The target is an acyl carrier protein from Actinomycetes.

Target sequence: MPVESRDTVVKEVTRYIQDELLNGDRSAGLTTGTPLLGWGILNSIDTARLVGFIRERFGVRVPPGHIVEKHFKNIECIADLVVALSEAGARTEPARGET

Starting minibinder: SNEELREAREIVKEAVENNPELKKLPPELYKFFKDGVEMLEKDPNSVSLEDLREFFELLQDVLEYYKKKAQ

Backbone model:
């Protein structure tokens, strides 16, 4: 099963943040390098939602230490983390609910 | 249900506001979680049970992380 490309992860995480967490508000000028937590763009509820999205979309469970370290600084760091976790061979459990 | 949602909101609020371990976090993390509770209080209908569950798990995991790091 192919690991999602870094570019795909960047694109989809960016879209989720813009559309679902910021409600389409582009006034913040979000870029892939924009600090997310350090500048208060995402609150802690939004951050929890994002972790859930990553698990559901990419099959990756984000360890809590990575959330508080530099990995959740911006979209690029998040994408690097997702790709690295996917390549380490750990994906969402093969038997999800009905499967 | 509305009752489960109200109970979950109270649990999360108490975990942030009445937990002395939270005040031991770096100030930016303390503010991070406190701001989440303030958002919940201002717009509670925008936050689902699943959102609260994820938030509570994040809070507990961060607290455990800093407990281990402090040792």
């Amino acid at each position: 099963m192919p690991v999602e490309s870094r570019d795909t992860v960047v694109k989809e995480v960016t879209r989720y943040i813009q559309d679902e967490l910021l409600n389409g508000d582009r006034s913040a000028g979000l870029t892939t390098g924009t600090p997310l937590l350090g500048w208060g763009i995402l609150n802690s509820i939004d951050t929890a939602r994002l972790v859930g999205f990553i698990r559901e979309r990419f099959g990756v469970r984000v360890p809590p230490g990575h959330i508080v370290e530099k990995h959740f600084k911006n979209i690029e760091c998040i994408a690097d983390l997702v790709v690295a976790l996917s390549e380490a061979g750990a994906r969402t459990e093969p038997a999800r609910g009905e499967t | 249900s509305n009752e489960e949602l109200r109970e979950a909101r109270e649990i999360v609020k108490e975990a942030v506001e009445n937990n002395p371990e939270l005040k031991k976090l770096p100030p930016e993390l303390y503010k991070f979680f406190k701001d989440g509770v303030e958002m919940l209080e201002k717009d509670p209908n925008s936050v689902s049970l699943e959102d609260l569950r994820e938030f509570f798990e994040l809070l507990q995991d961060v607290l455990e992380y800093y407990k281990k790091k402090a040792q």

Every structure and binding outcome here is a computed prediction, not a measurement.

The first step put asparagine in place of the binder's Phe32, on helix 2. Phe32 packed against the target's Leu37, Asn43, Ser44 and Thr47, with a backbone hydrogen bond to Ser44. This variant's predicted binding was weaker than that of the baseline, the best design so far. Asparagine added hydrogen bonds to the target's Leu42 backbone and Thr47 but lost Leu37, suggesting that polar contacts could not replace the ring's packing.

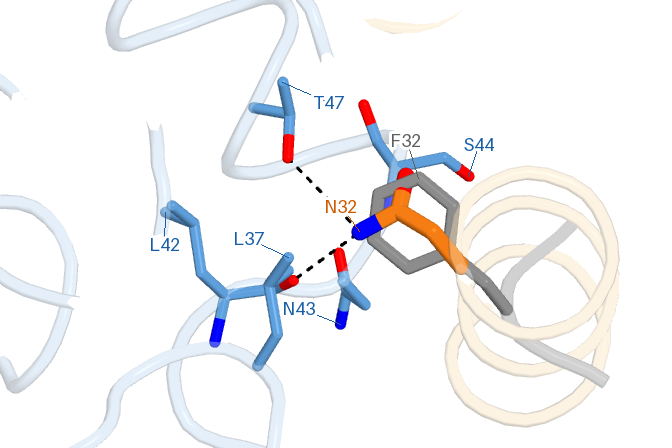
Asparagine in place of Phe32 near target Leu37, Asn43, Ser44 and Thr47, with the old side chain gray, the new one orange and target residues blue. Dashes in these pictures mark polar contacts in a single prediction; the text counts only contacts that most of the models share.

Next came leucine in place of the same Phe32. My guess from the modelling was that it weakened binding. Leucine retained only the contacts with the target's Ser44, so hydrophobicity alone was probably insufficient without the ring's breadth.

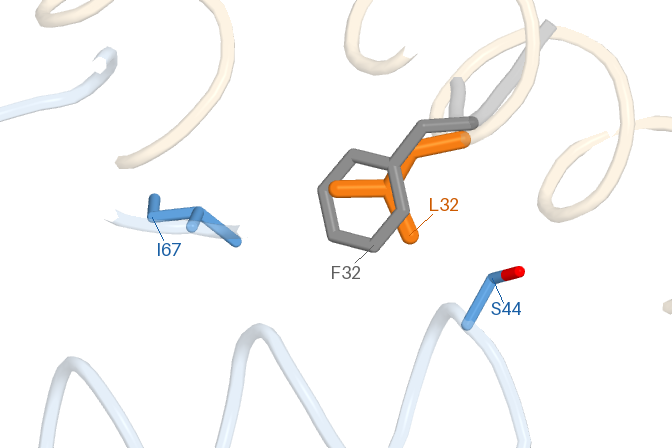
Leucine in place of Phe32 near target Ser44 and Ile67, with the old binder laid onto the new pose.

On helix 3, serine went in place of the binder's Glu54, which lay against the target's Ala48 and formed a salt bridge with Arg55. Judged against the baseline, it conferred essentially no change in predicted binding. Serine still touched Ala48, and the lost bridge apparently mattered little.

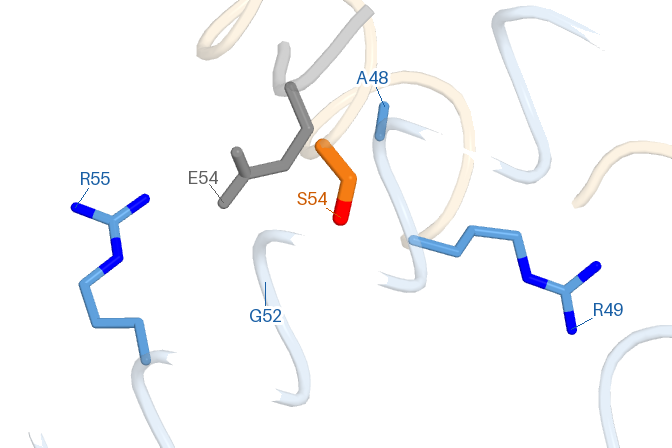
Serine in place of Glu54 near target Ala48 and Arg55.

Glutamate was then tried in place of Phe32, the ring spanning the target's Leu37, Asn43, Ser44 and Thr47. It was predicted to leave a far poorer binder, with no reliable bound arrangement. Burying a charge is costly, which probably compounded the loss of the ring.

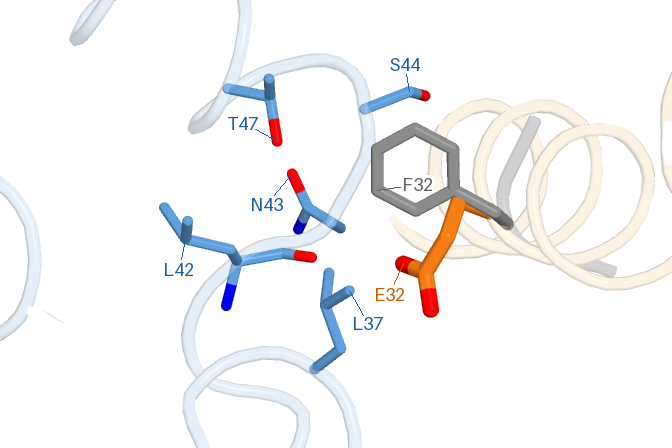
Glutamate in place of Phe32 near target Leu37, Asn43, Ser44 and Thr47.

One turn along helix 2, asparagine went in place of the binder's Gly36, which only grazed the target's Ser44 and Ile45. Computed binding was weaker than the baseline's. Asparagine hydrogen-bonded to the target's Asn43 and Ser44 and packed against Ile45. These gains did not explain the decline, though the space may have been too tight for an amide.

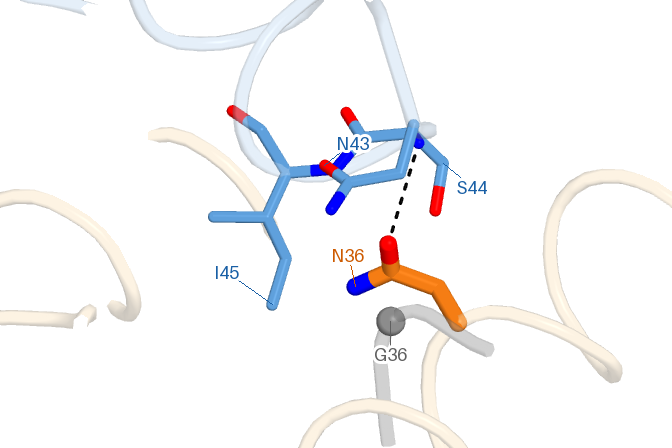
Asparagine in place of Gly36 near target Asn43, Ser44 and Ile45.

The following step put leucine in place of the binder's Glu50, a helix 3 residue near the like charge of the target's Glu56. The prediction suggested that binding stayed about the same. Leucine made no lasting contact, and any repulsion it relieved was probably minor.

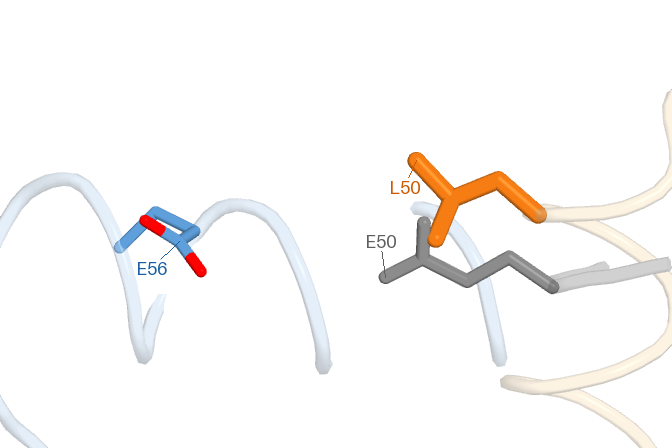
Leucine in place of Glu50 near target Glu56.

In the loop before helix 3, isoleucine went in place of the binder's Val47, which rested on the target's Ile45. Relative to the baseline, this conferred no appreciable change in modelled binding. Isoleucine merely brushed the target's Ile45 and Arg49, so its extra carbon seemed to find nothing to fill.

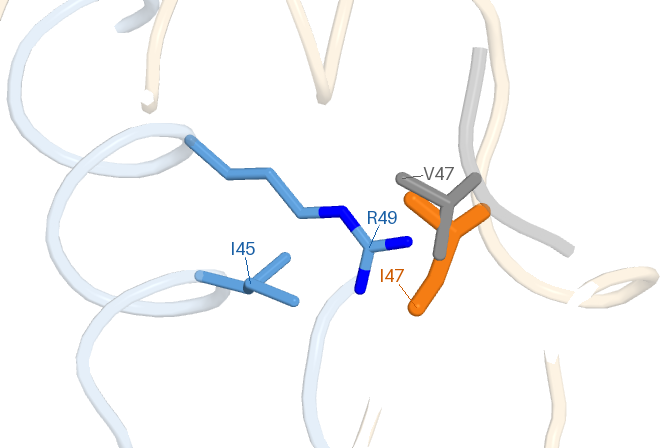
Isoleucine in place of Val47 near target Ile45 and Arg49.

Aspartate in place of Glu54 shortened the side chain that reached the target's Ala48 and Arg55. The binder was predicted to be essentially unchanged. Aspartate kept the Ala48 contact without the salt bridge, again suggesting that the bridge was dispensable.

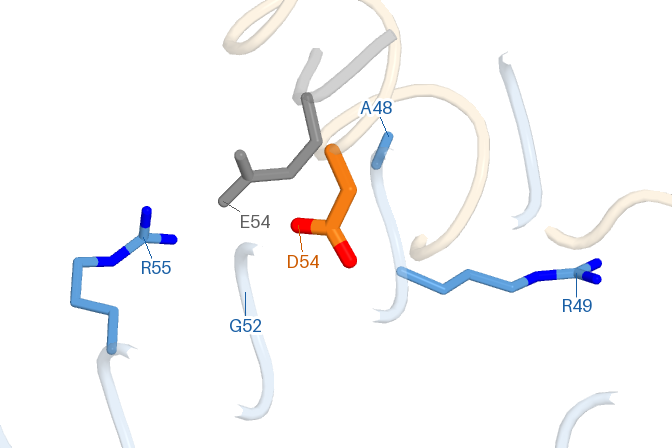
Aspartate in place of Glu54 near target Ala48 and Arg55.

Late in helix 3, arginine went in place of the binder's Tyr65, which packed against the target's Gly65 and Glu69 and hydrogen-bonded to the latter. Predicted binding was on par with the baseline's. Arginine kept that packing, bonded to the Gly65 backbone and formed a salt bridge with Glu69, plausibly compensating for the ring.

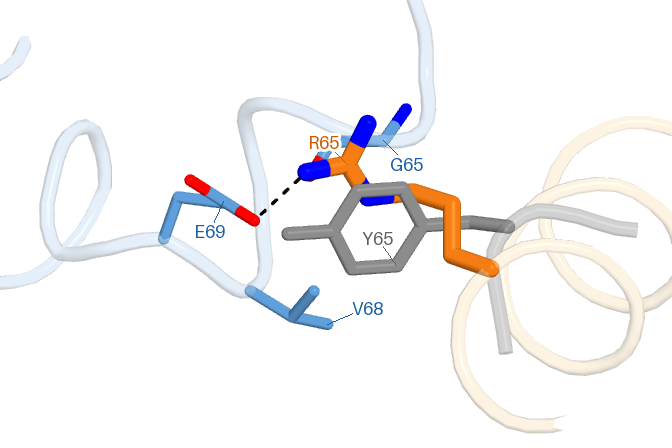
Arginine in place of Tyr65 near target Gly65 and Glu69.

Tyrosine was next tried in place of Glu54, the partner of the target's Ala48 and Arg55. My reading of the prediction was that it left binding unchanged. The ring covered the target's Ala48, Arg49 and Gly52, but extra surface contact here evidently brought no net benefit.

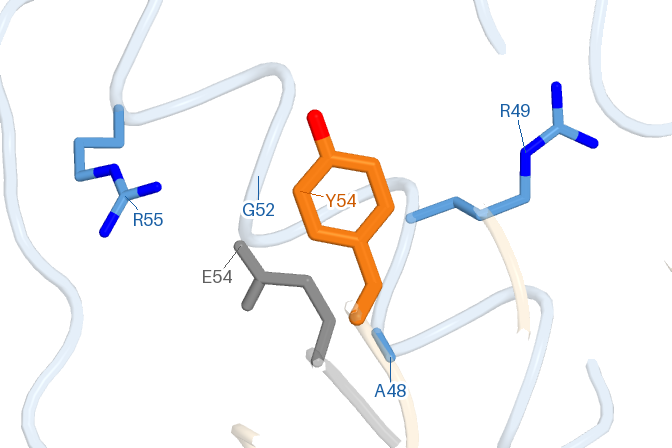
Tyrosine in place of Glu54 near target Ala48, Arg49, Gly52 and Arg55.

Its neighbor was then changed, with isoleucine in place of the binder's Phe55, which packed against the target's Ser44 and Ile45. Against the baseline, this greatly diminished predicted binding. No convincing complex emerged, perhaps because a shorter, branched side chain could not fill the ring's space.

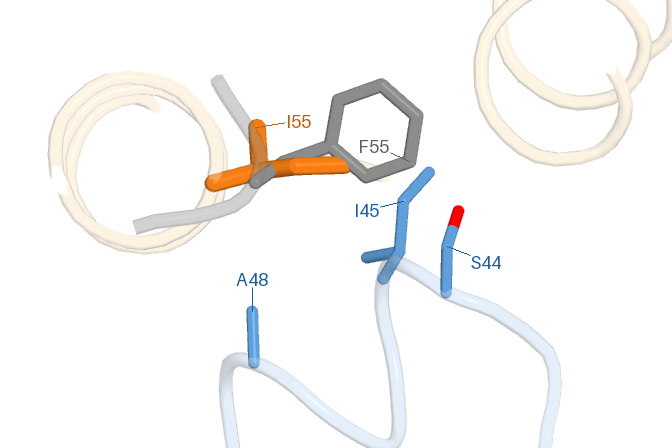
Isoleucine in place of Phe55 near target Ser44, Ile45 and Ala48.

Back on helix 2, asparagine went in place of the binder's Phe33, which touched the target's Ser44. The predicted result was a much poorer binder that could not be placed dependably on the target. So small a contact hardly explained this, and the ring may also have supported the binder's own fold.

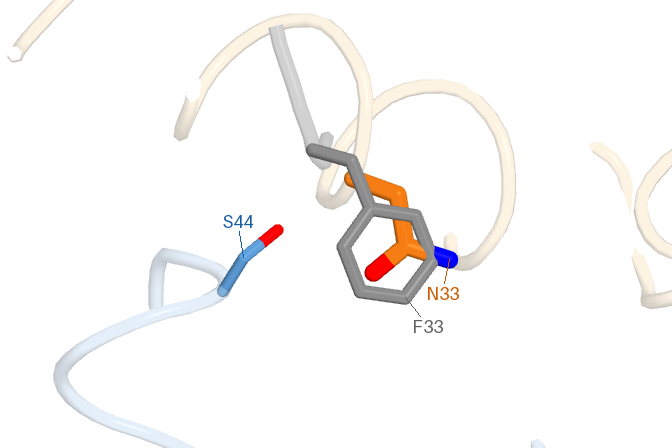
Asparagine in place of Phe33 near target Ser44.

Serine was then put in place of Gly36, which lay just within reach of the target's Ser44 and Ile45. Computed binding was stronger than the baseline's, and the mutation was carried forward. Serine hydrogen-bonded to Ser44, including its backbone, and packed against Ile45. A small hydroxyl probably fitted where asparagine had been too bulky.

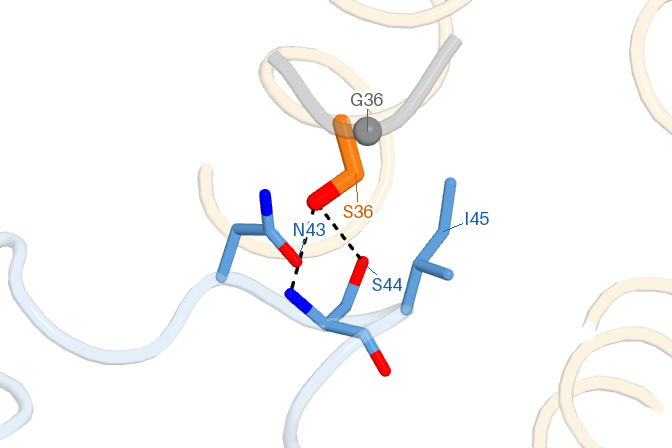
Serine in place of Gly36 near target Asn43, Ser44 and Ile45.

With Ser36 present, asparagine went in place of the binder's Asp51, on helix 3, which packed against the target's Arg49 and formed a salt bridge with it. The modelling suggested that this strengthened binding, and it joined the baseline. Asparagine kept the packing but lost the bridge, and the binder's Glu54 lost its bridge to the target's Arg55. The contacts did not explain the gain, although a neutral amide may be cheaper to shield from water.

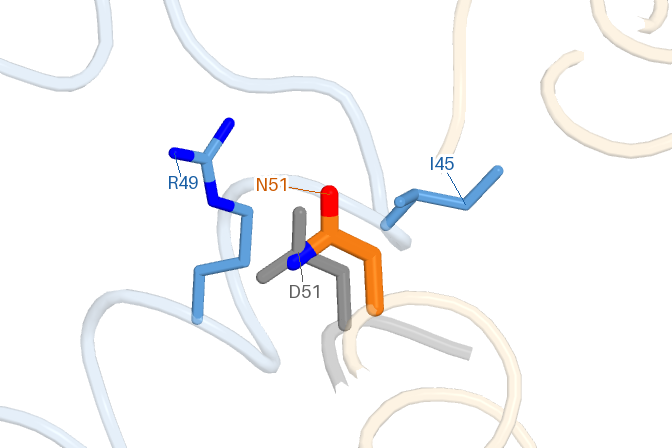
Asparagine in place of Asp51 near target Ile45 and Arg49.

Arginine in place of Tyr65 was revisited on this baseline, where the tyrosine lay against the target's Pro64 and Gly65 and no longer engaged Glu69. It conferred sharply diminished predicted binding, with no trustworthy bound structure. Perhaps Glu69 was now unavailable to compensate for the ring. A mutation tolerated in one design need not be tolerated in another.

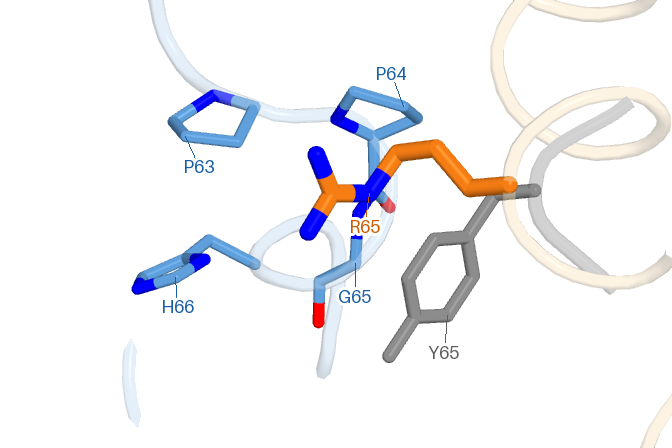
Arginine in place of Tyr65 near target Pro64 and Gly65, with the variant laid onto the earlier design's pose.

Lysine then went in place of Glu54, which by now only skimmed the target's Ala48 and Arg49. It was predicted to make a better binder and was retained. Lysine packed against Ala48, while the binder's Leu40 reached the target's Ile45, its Leu58 reached Thr47, and its Asn51 hydrogen-bonded to Arg49. The binder's Ser36 lost its bond to the Ser44 backbone. With target arginines nearby, charge attraction was an unlikely cause, and the interface may instead have settled more snugly.

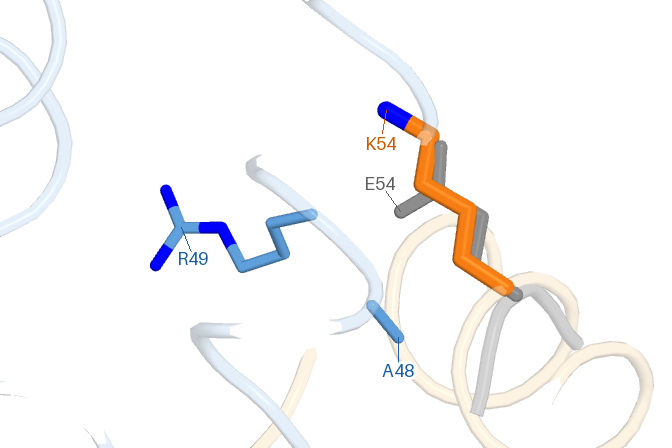
Lysine in place of Glu54 near target Ala48 and Arg49.

On helix 1, methionine went in place of the binder's Glu7, which had no persistent contact with the target. Predicted binding was weaker than the baseline's. Methionine also stayed clear, but the binder's Leu40 lost the target's Ile45 while its Ser36 regained the Ser44 backbone bond. Any effect was presumably indirect.

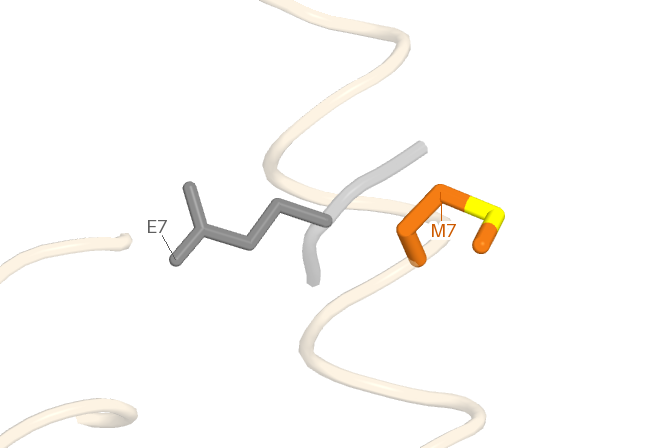
Methionine in place of Glu7, with the old binder laid onto the new pose and no target residue close enough to draw.

Isoleucine was put in place of the binder's Leu25, a loop residue that likewise stood apart from the target. My guess from the model was that it weakened binding. Isoleucine made no stable contact, and the same exchange of Leu40 packing for the Ser36 bond appeared. Altered branching may have disturbed the binder's internal packing, though the contacts did not settle the cause.

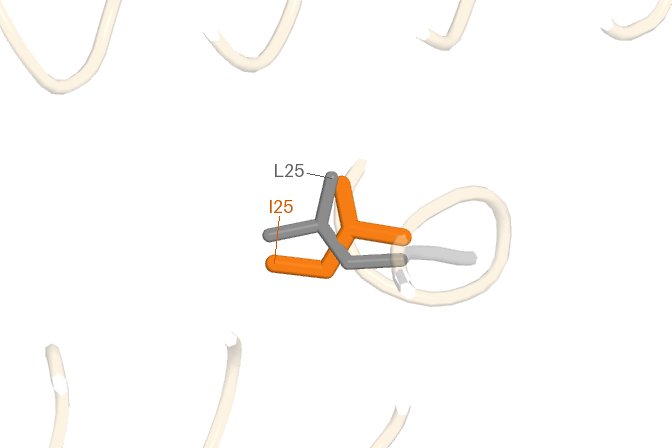
Isoleucine in place of Leu25, with no target residue close enough to draw.

The best design overall carried serine in place of Gly36, asparagine in place of Asp51 and lysine in place of Glu54. It was predicted to bind far better than the starting design, through a confidently modelled interface.

Final sequence: SNEELREAREIVKEAVENNPELKKLPPELYKFFKDSVEMLEKDPNSVSLENLRKFFELLQDVLEYYKKKAQ

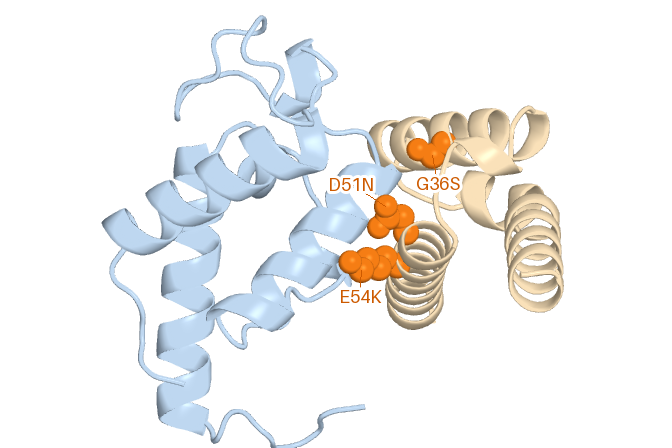
The final complex, with the target pale blue, the binder pale orange and side chains that differ from the start as orange spheres.

For this target, the predictions favored close packing around its Ser44 and Ile45, supplied by phenylalanines at binder positions 32, 33 and 55 and supported by Leu40 and Val47. Binder position 36 did best with a small hydroxyl, and position 51 with a neutral amide facing the target's Arg49. Position 54 tolerated varied side chains, with lysine favored once Ser36 and Asn51 were present. Farther along, the binder's Leu58 covered the target's Thr47, Ala48 and Ile67, and its Asp61, Val62 and Tyr65 gathered around the target's Pro64, with Asp61 also pairing with the target's Arg61. Of these, only Tyr65 was varied, and its ring was the safer choice.

The predictions argued against smaller or polar replacements for the three phenylalanines, a bulkier amide at position 36, and assuming that residues away from the interface were free to change. Extra hydrogen bonds and salt bridges did not by themselves ensure stronger predicted binding.